A binder for this site on the acyl-CoA thioester hydrolase YbgC, from Alphaproteobacteria, has to satisfy several kinds of chemistry at once. The target's strands mix acidic, basic and nonpolar side chains, while the neighboring loops and helix present tyrosines and leucine or isoleucine surfaces. Covering the greasy parts must not leave polar groups without partners. All structures here are computer models, and every effect on binding is predicted from those models rather than measured.

The target sequence is: MTHRLPIRVYYEDTDMAGIVYYANYLKFIERGRTEFVRELGVDQRQLKEDEGIVFAVRHVDADYLGSAKFDDMLSVETTIETITGVRLVFRQDVRRDGDLLFTALVTIVAINEAGAPARLPANIRRKLH

The starting nanobody is: EVQLVESGGGVVQPGGSLRLSCAASGFTLSSYAMYWYRQAAGIERELIASINKWGRIEYADSVKGRFTISRDNSENTMYLQMNSLRAEDTGLYYCVKVETRIFGSFLVEKVWGQGTLVTVSS

Modelled complex:
């Protein structure tokens, strides 16, 4: 299952070269992960309030393959690469008109208030099967 | 110096097979996204197959099921196995390395080989 989030590039996303500043791809894919997790039925604010659990990015491995410019329409595409009981790896691609501009493997862990590993929410854990 | 040398092109009948090779020097092939492009006369270059640094492979719909990309890290060589060739597969085939420099603004550059010609004809 691939979640897709459209993102328009604005001037604030670009640098002096007129292209999307490299770090802003990480912001785009964060929005994609947030919306994907929401569609899976996870309310992150409620999860923190009720269980003291938040998601943390442990690792990002990325490859920058093309440039985006002001007013481009991008598609942030998010797929679950692997799931365990406590660890989730997303594959996240950013495309413009099907052309792959950026690809990343993003490792997420759930942590409790003490900063220790916690079990992923049941909505996400069901994807193990 | 980064170099890409394609080989294995030739003349083949429809339905035939060819195996293209891309020998890489000056870099470790498996550390980069690598692409096969082709260009028929009068047409823009077409991305037909890719393999990324984690080994994930993608194909254009036009070749899916007929072509197989692979690499041999010990030989620093990428391959394209082309089966069930058709007249529309005729063209110049390039291997391509994607290189990105990241510091502030970044540039994405494609390093191209010289190409190897594939002709599919009766």
């Amino acid at each position: 299952m691939t979640h897709r989030l459209p993102i328009r590039v604005y001037y604030e996303d670009t640098d002096m070269a007129g292209i999307v500043y490299y770090a802003n791809y990480l912001k785009f894919i964060e929005r994609g992960r947030t919306e994907f997790v929401r569609e899976l039925g996870v309310d992150q604010r409620q999860l923190k309030e009720d269980e003291g659990i938040v998601f943390a990015v442990r690792h990002v491995d990325a490859d920058y393959l093309g440039s985006a410019k002001f007013d481009d329409m991008l598609s942030v595409e998010t797929t679950i690469e692997t799931i365990t009981g406590v660890r989730l790896v997303f594959r996240q691609d950013v495309r413009r008109d099907g052309d792959l501009l950026f690809t990343a493997l993003v490792t997420i862990v759930a942590i409790n208030e003490a900063g220790a590993p916690a079990r992923l929410p049941a909505n996400i854990r069901r994807k193990l099967h | 110096e980064v170099q890409l040398v394609e080989s294995g092109g030739g003349v083949v009948q429809p339905g035939g097979s060819l195996r293209l090779s891309c020998a890489a020097s000056g870099f470790t092939l498996s550390s980069y996204a690598m692409y096969w492009y082709r260009q028929a006369a009068g047409i823009e270059r077409e991305l037909i197959a890719s393999i990324n640094k984690w080994g994930r492979i993608e194909y254009a719909d036009s070749v899916k099921g007929r072509f197989t990309i692979s690499r041999d890290n010990s030989e620093n060589t990428m391959y394209l196995q082309m089966n069930s060739l058709r007249a529309e597969d005729t063209g110049l085939y390039y291997c391509v390395k994607v290189e990105t420099r990241i510091f502030g603004s970044f540039l994405v550059e494609k390093v191209w080989g010289q190409g190897t010609l594939v002709t599919v004809s009766s």

Residues are numbered sequentially along each chain, not by an antibody scheme. The nanobody's CDR2 faces the charged strands around target Asp61 and Asp63, and its CDR3 lies against target Tyr22, Tyr25 and Tyr64. All mutations are in the binder. Each mutant is made from and compared with the template, meaning the best design so far.

What does Ala33Val do, given that this CDR1 alanine only grazes target Asp63 and Leu65? Predicted affinity increases, and the mutant becomes the template. Val33 rests against Leu65, probably filling space that alanine leaves open. Binder Lys53 also gains a salt bridge to target Asp63 while giving up a hydrogen bond to the backbone of target Ala62.

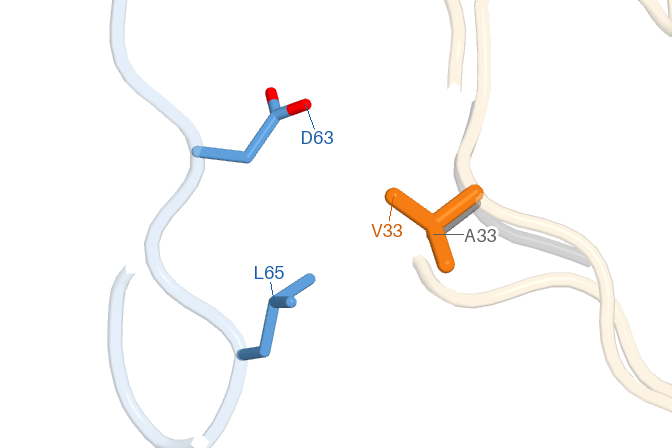
Ala33Val is shown with target Asp63 and Leu65, with the old side chain gray, the new one orange and target residues blue. Here and below, any dashes link polar atoms that lie close in one sampled model; the text goes by what most predictions agree on, which may be fewer bonds.

Val33 now touches target Leu65, Lys53 pairs with target Asp61 and Asp63, and Thr100 lies against target Tyr64 and hydrogen-bonds to its backbone. How does Val33Asp/Lys53Arg/Thr100Phe fare? It is predicted to bind far more weakly and is discarded. The mutant cannot be placed reliably on the target. A carboxylate beside leucine and the loss of the threonine hydroxyl are plausible costs, but their effects are not separated here.

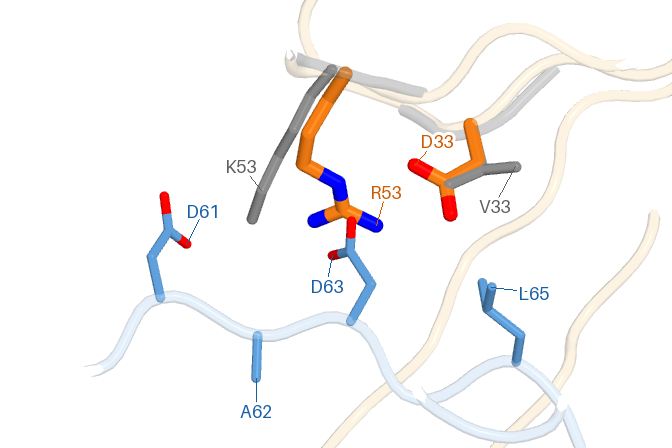
Lys53Arg and Val33Asp are overlaid on the template's pose with target Asp61, Ala62, Asp63 and Leu65.

What about Lys53Arg alone, replacing the CDR2 lysine that bridges target Asp61 and Asp63? This mutant is predicted to bind more tightly, so Arg53 is carried forward. It keeps both salt bridges and the packing against Asp63, although binder Val98 loses contact with target Leu65. The broader guanidinium group may span the two carboxylates better than lysine's amine does.

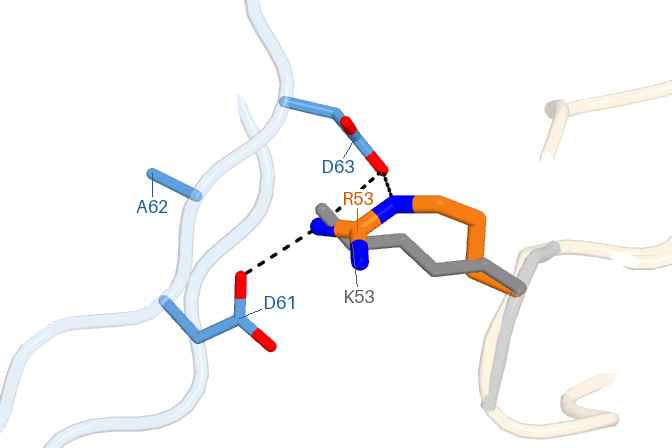
Lys53Arg is shown with target Asp61, Ala62 and Asp63.

In CDR3, Gly104 brushes target Tyr21 and Tyr22, Ser105 hydrogen-bonds to target Asp15, and Val108 leans on target Leu65. What follows from Gly104Ile/Ser105Met/Val108Tyr? Predicted affinity decreases sharply, and the template stays. With no dependable model of the complex, the cause is uncertain. Methionine cannot replace the serine's hydrogen bond, and three larger side chains may crowd the loop.

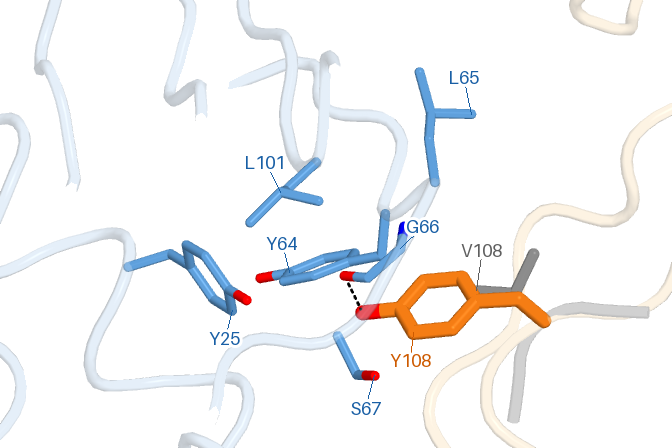
Val108Tyr is shown with target Tyr25, Tyr64, Leu65, Gly66, Ser67 and Leu101.

How does Tyr35Phe/Arg53Ser/Val108Leu compare, when Tyr35 skims target Leu65, Val108 sits against it, and Arg53 pairs with target Asp61 and Asp63? The result is a large predicted loss, and nothing is kept. No clear binding arrangement emerges. Serine is short and uncharged, making the missing salt bridges a likely cause, though either mutation near Leu65 could contribute.

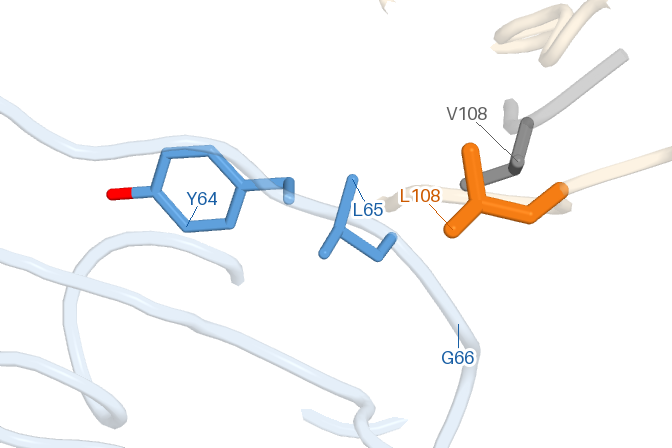
Val108Leu is shown with target Tyr64, Leu65 and Gly66.

Val33 contacts target Asp63 and Leu65, Ser105 bonds to target Asp15, and Phe106 nestles among target Ile19, Tyr22, Tyr25, Tyr64, Gly66 and Ser67. What is the effect of Val33Tyr/Ser105Val/Phe106Ser? It is expected to reduce affinity greatly and is dropped. Its contacts cannot be assigned with confidence. Removing a ring from so extensive a patch probably costs packing, but the lost hydroxyl at 105 and added bulk at 33 may also matter.

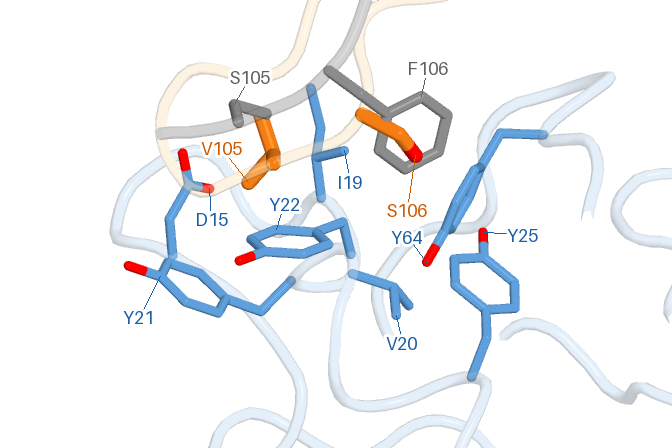
Phe106Ser and Ser105Val are shown with target Asp15, Ile19, Val20, Tyr21, Tyr22, Tyr25 and Tyr64.

What does Val33Tyr do by itself, where valine meets target Asp63 and Leu65? Predicted affinity is lower, so valine stays. The tyrosine keeps Leu65 and reaches target Leu100 but no longer rests against Asp63. Binder Arg53 also loses its packing against Asp63, as does binder Trp54 against target Thr103. Since valine outperforms both alanine and tyrosine, this position seems to have room for only modest bulk before its neighbors are disturbed.

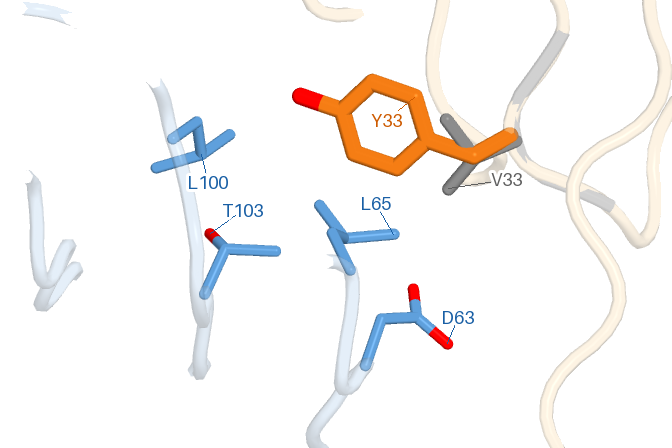
Val33Tyr is shown with target Asp63, Leu65, Leu100 and Thr103.

Glu99 in CDR3 has no lasting contact with the target, so what comes of Glu99Asp? Predicted affinity is about the same, and the template keeps glutamate. Aspartate finds no regular partner either, which may explain why shortening the side chain matters little.

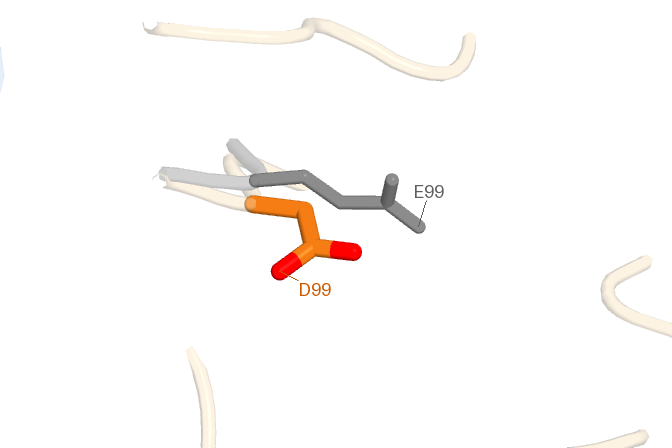
Glu99Asp is shown, with no target residue near enough to draw.

Arg53 bridges target Asp61 and Asp63, Arg56 lies against the like-charged target Arg91, and Thr100 bonds to the backbone of target Tyr64. How does Arg53Lys/Arg56Ser/Thr100Ser perform? Predicted affinity is much lower, and the mutant is set aside. Lys53 and Ser100 preserve their predecessors' contacts, Ser56 hardly reaches Arg91, and binder Val98 regains target Leu65. Lysine reverses an earlier predicted gain, and the smaller serines may give up useful packing, but the contacts do not fully explain so large a drop.

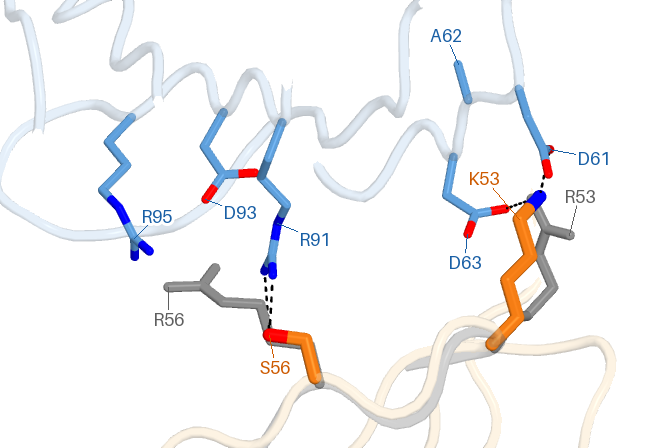
Arg53Lys and Arg56Ser are shown with target Asp61, Ala62, Asp63, Arg91, Asp93 and Arg95.

What happens when Phe103Gly removes a CDR3 ring that has no consistent target partner? Predicted binding is essentially unchanged, and the template remains as it is. Gly103 makes only glancing contact with target Tyr22. The ring appears to contribute little to the interface.

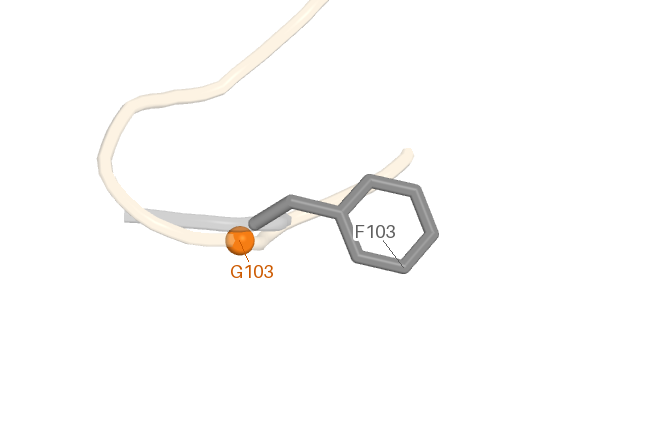
Phe103Gly is shown, with no target residue near enough to draw.

And what of Ile57Thr/Phe103Gly/Leu107Ile, at three positions that do not steadily touch the target? The combination is expected to enhance affinity and becomes the template. Thr57 and Ile107 still lack regular partners, and Gly103 just brushes target Tyr22, so direct contacts do not explain the result. An effect on loop shape is possible. Phe103Gly alone is neutral, which points to the other mutations or to the combination, without singling out any one.

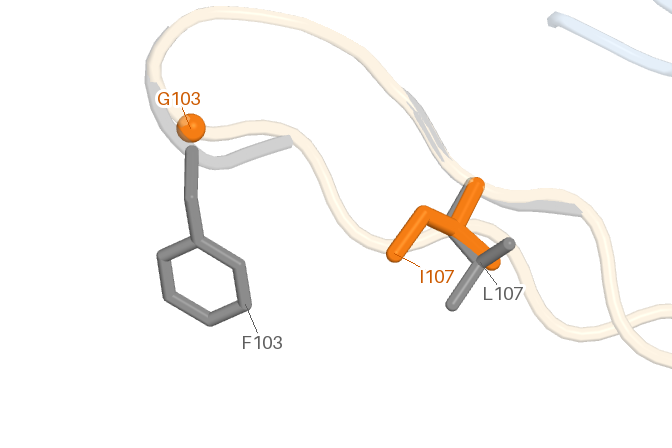
Phe103Gly and Leu107Ile are shown, with no target residue near enough to draw.

Trp54 hydrogen-bonds to target Asp61 and covers target Thr103, Ala104 and Leu105, while binder Ser105 and Val108 engage target Asp15 and Leu65, respectively. Where does Trp54Tyr/Ser105Phe/Val108Tyr lead? It brings a large predicted loss and is not adopted. The modelled complex is too uncertain to read. Tyrosine may fail to match the indole's reach, phenylalanine cannot donate a hydrogen bond to Asp15, and a ring at 108 may be too large.

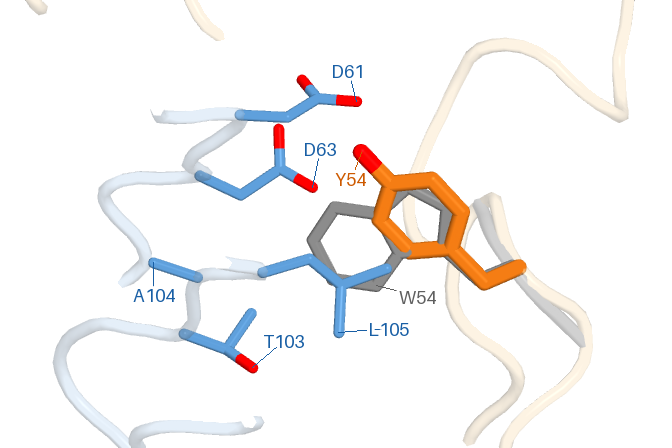
Trp54Tyr is overlaid on the template's pose with target Asp61, Asp63, Thr103, Ala104 and Leu105.

Thr100 both touches target Tyr64 and hydrogen-bonds to its backbone. What does the similarly shaped side chain in Thr100Val do? The mutant is predicted to bind much more weakly, so threonine stays. Val100 still touches Tyr64, but the hydrogen bond is gone. Elsewhere, binder Val108 gains target Gly66 and binder Trp54 loses target Thr103. Swapping a hydroxyl for a methyl probably leaves a backbone polar group covered without a partner.

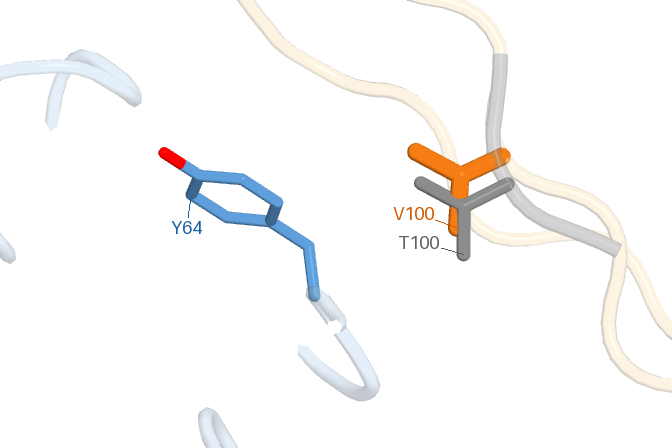
Thr100Val is shown with target Tyr64.

How does Gly104Asp behave, replacing a glycine that now lightly touches target Asp15 and Tyr21? Predicted affinity holds roughly steady, and glycine is retained. Asp104 has the same marginal contacts, suggesting that its charge can stay clear of Asp15.

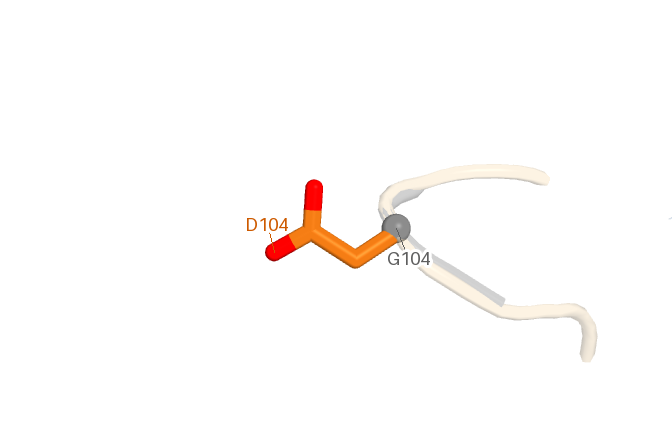
Gly104Asp is shown, with no target residue near enough to draw.

Next door, Ser105 hydrogen-bonds to target Asp15. What does Ser105Pro bring? Predicted affinity decreases steeply, and the template is unchanged. No trustworthy placement is found for this mutant. Proline has neither a hydroxyl nor a backbone NH and also restricts the loop, so lost bonding, altered shape or both could be responsible.

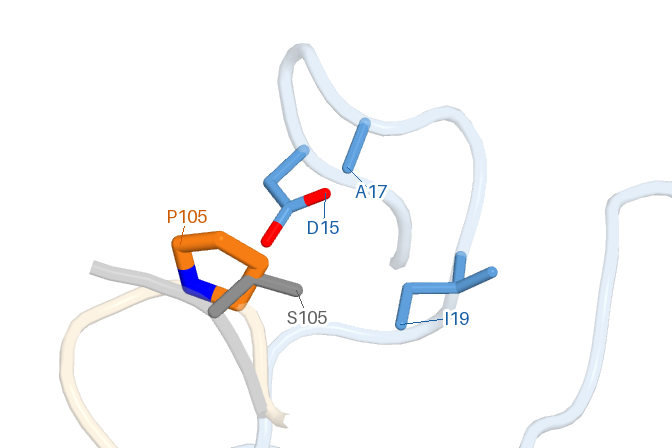
Ser105Pro is shown with target Asp15, Ala17 and Ile19.

Arg53 pairs with target Asp61 and Asp63, Glu58 pairs with target Arg95 while lying near target Asp93, and Val108 contacts target Leu65. How does Arg53Asn/Glu58Val/Val108Tyr fare? It is expected to reduce affinity severely and is not kept. Its position on the target is unresolved. Removing both charged side chains probably costs more than is saved by easing repulsion from Asp93, and tyrosine at 108 may add a steric penalty.

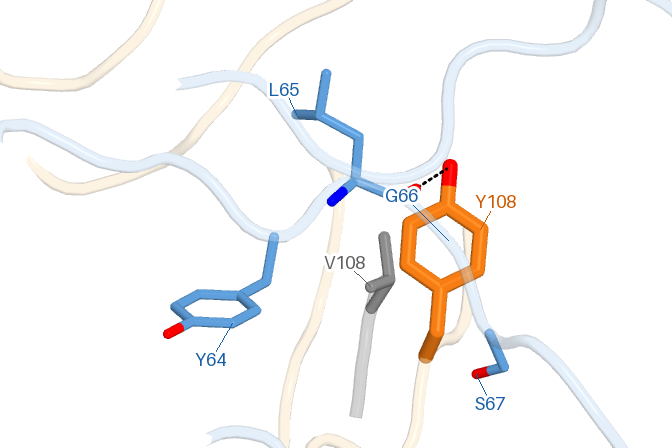
Val108Tyr is shown with target Tyr64, Leu65, Gly66 and Ser67.

The best design overall carries Ala33Val/Lys53Arg/Ile57Thr/Phe103Gly/Leu107Ile. It is predicted to bind far more tightly than the starting nanobody, with moderate confidence in its modelled interface.

Its sequence is: EVQLVESGGGVVQPGGSLRLSCAASGFTLSSYVMYWYRQAAGIERELIASINRWGRTEYADSVKGRFTISRDNSENTMYLQMNSLRAEDTGLYYCVKVETRIGGSFIVEKVWGQGTLVTVSS

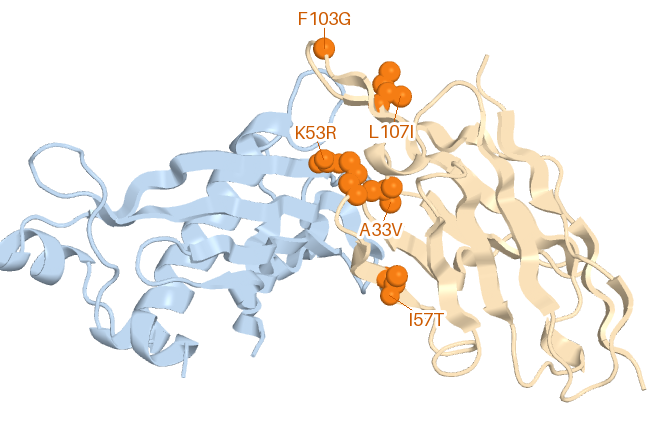
The final complex is shown with the target pale blue, the binder pale orange and the side chains that differ from the start as orange spheres.

For this target, the predictions favor a compact nonpolar valine at binder position 33 against target Leu65, and arginine over lysine at 53 across target Asp61 and Asp63. They also favor threonine at 100, whose hydroxyl can reach the backbone of target Tyr64, and serine at 105 beside target Asp15. Single mutations support each of these choices, although only proline is tried alone at 105.

The modelled interface also rests on the aromatic rings of binder Trp54 over the strands and Phe106 among the target's tyrosines, on Val108 against target Leu65, and on Arg56 and Glu58 at target Arg91 and Arg95. These change only in combinations, so the case for keeping each is less direct. Binder Val98 and Ile102 add nonpolar contacts that remain untested, while positions 57, 99, 103, 104 and 107 tolerate the substitutions tried. The predictions argue against a bulky ring at 33, a nonpolar replacement at 100, proline at 105, and combinations that strip the charge from 53, remove the ring at 106 or enlarge 108.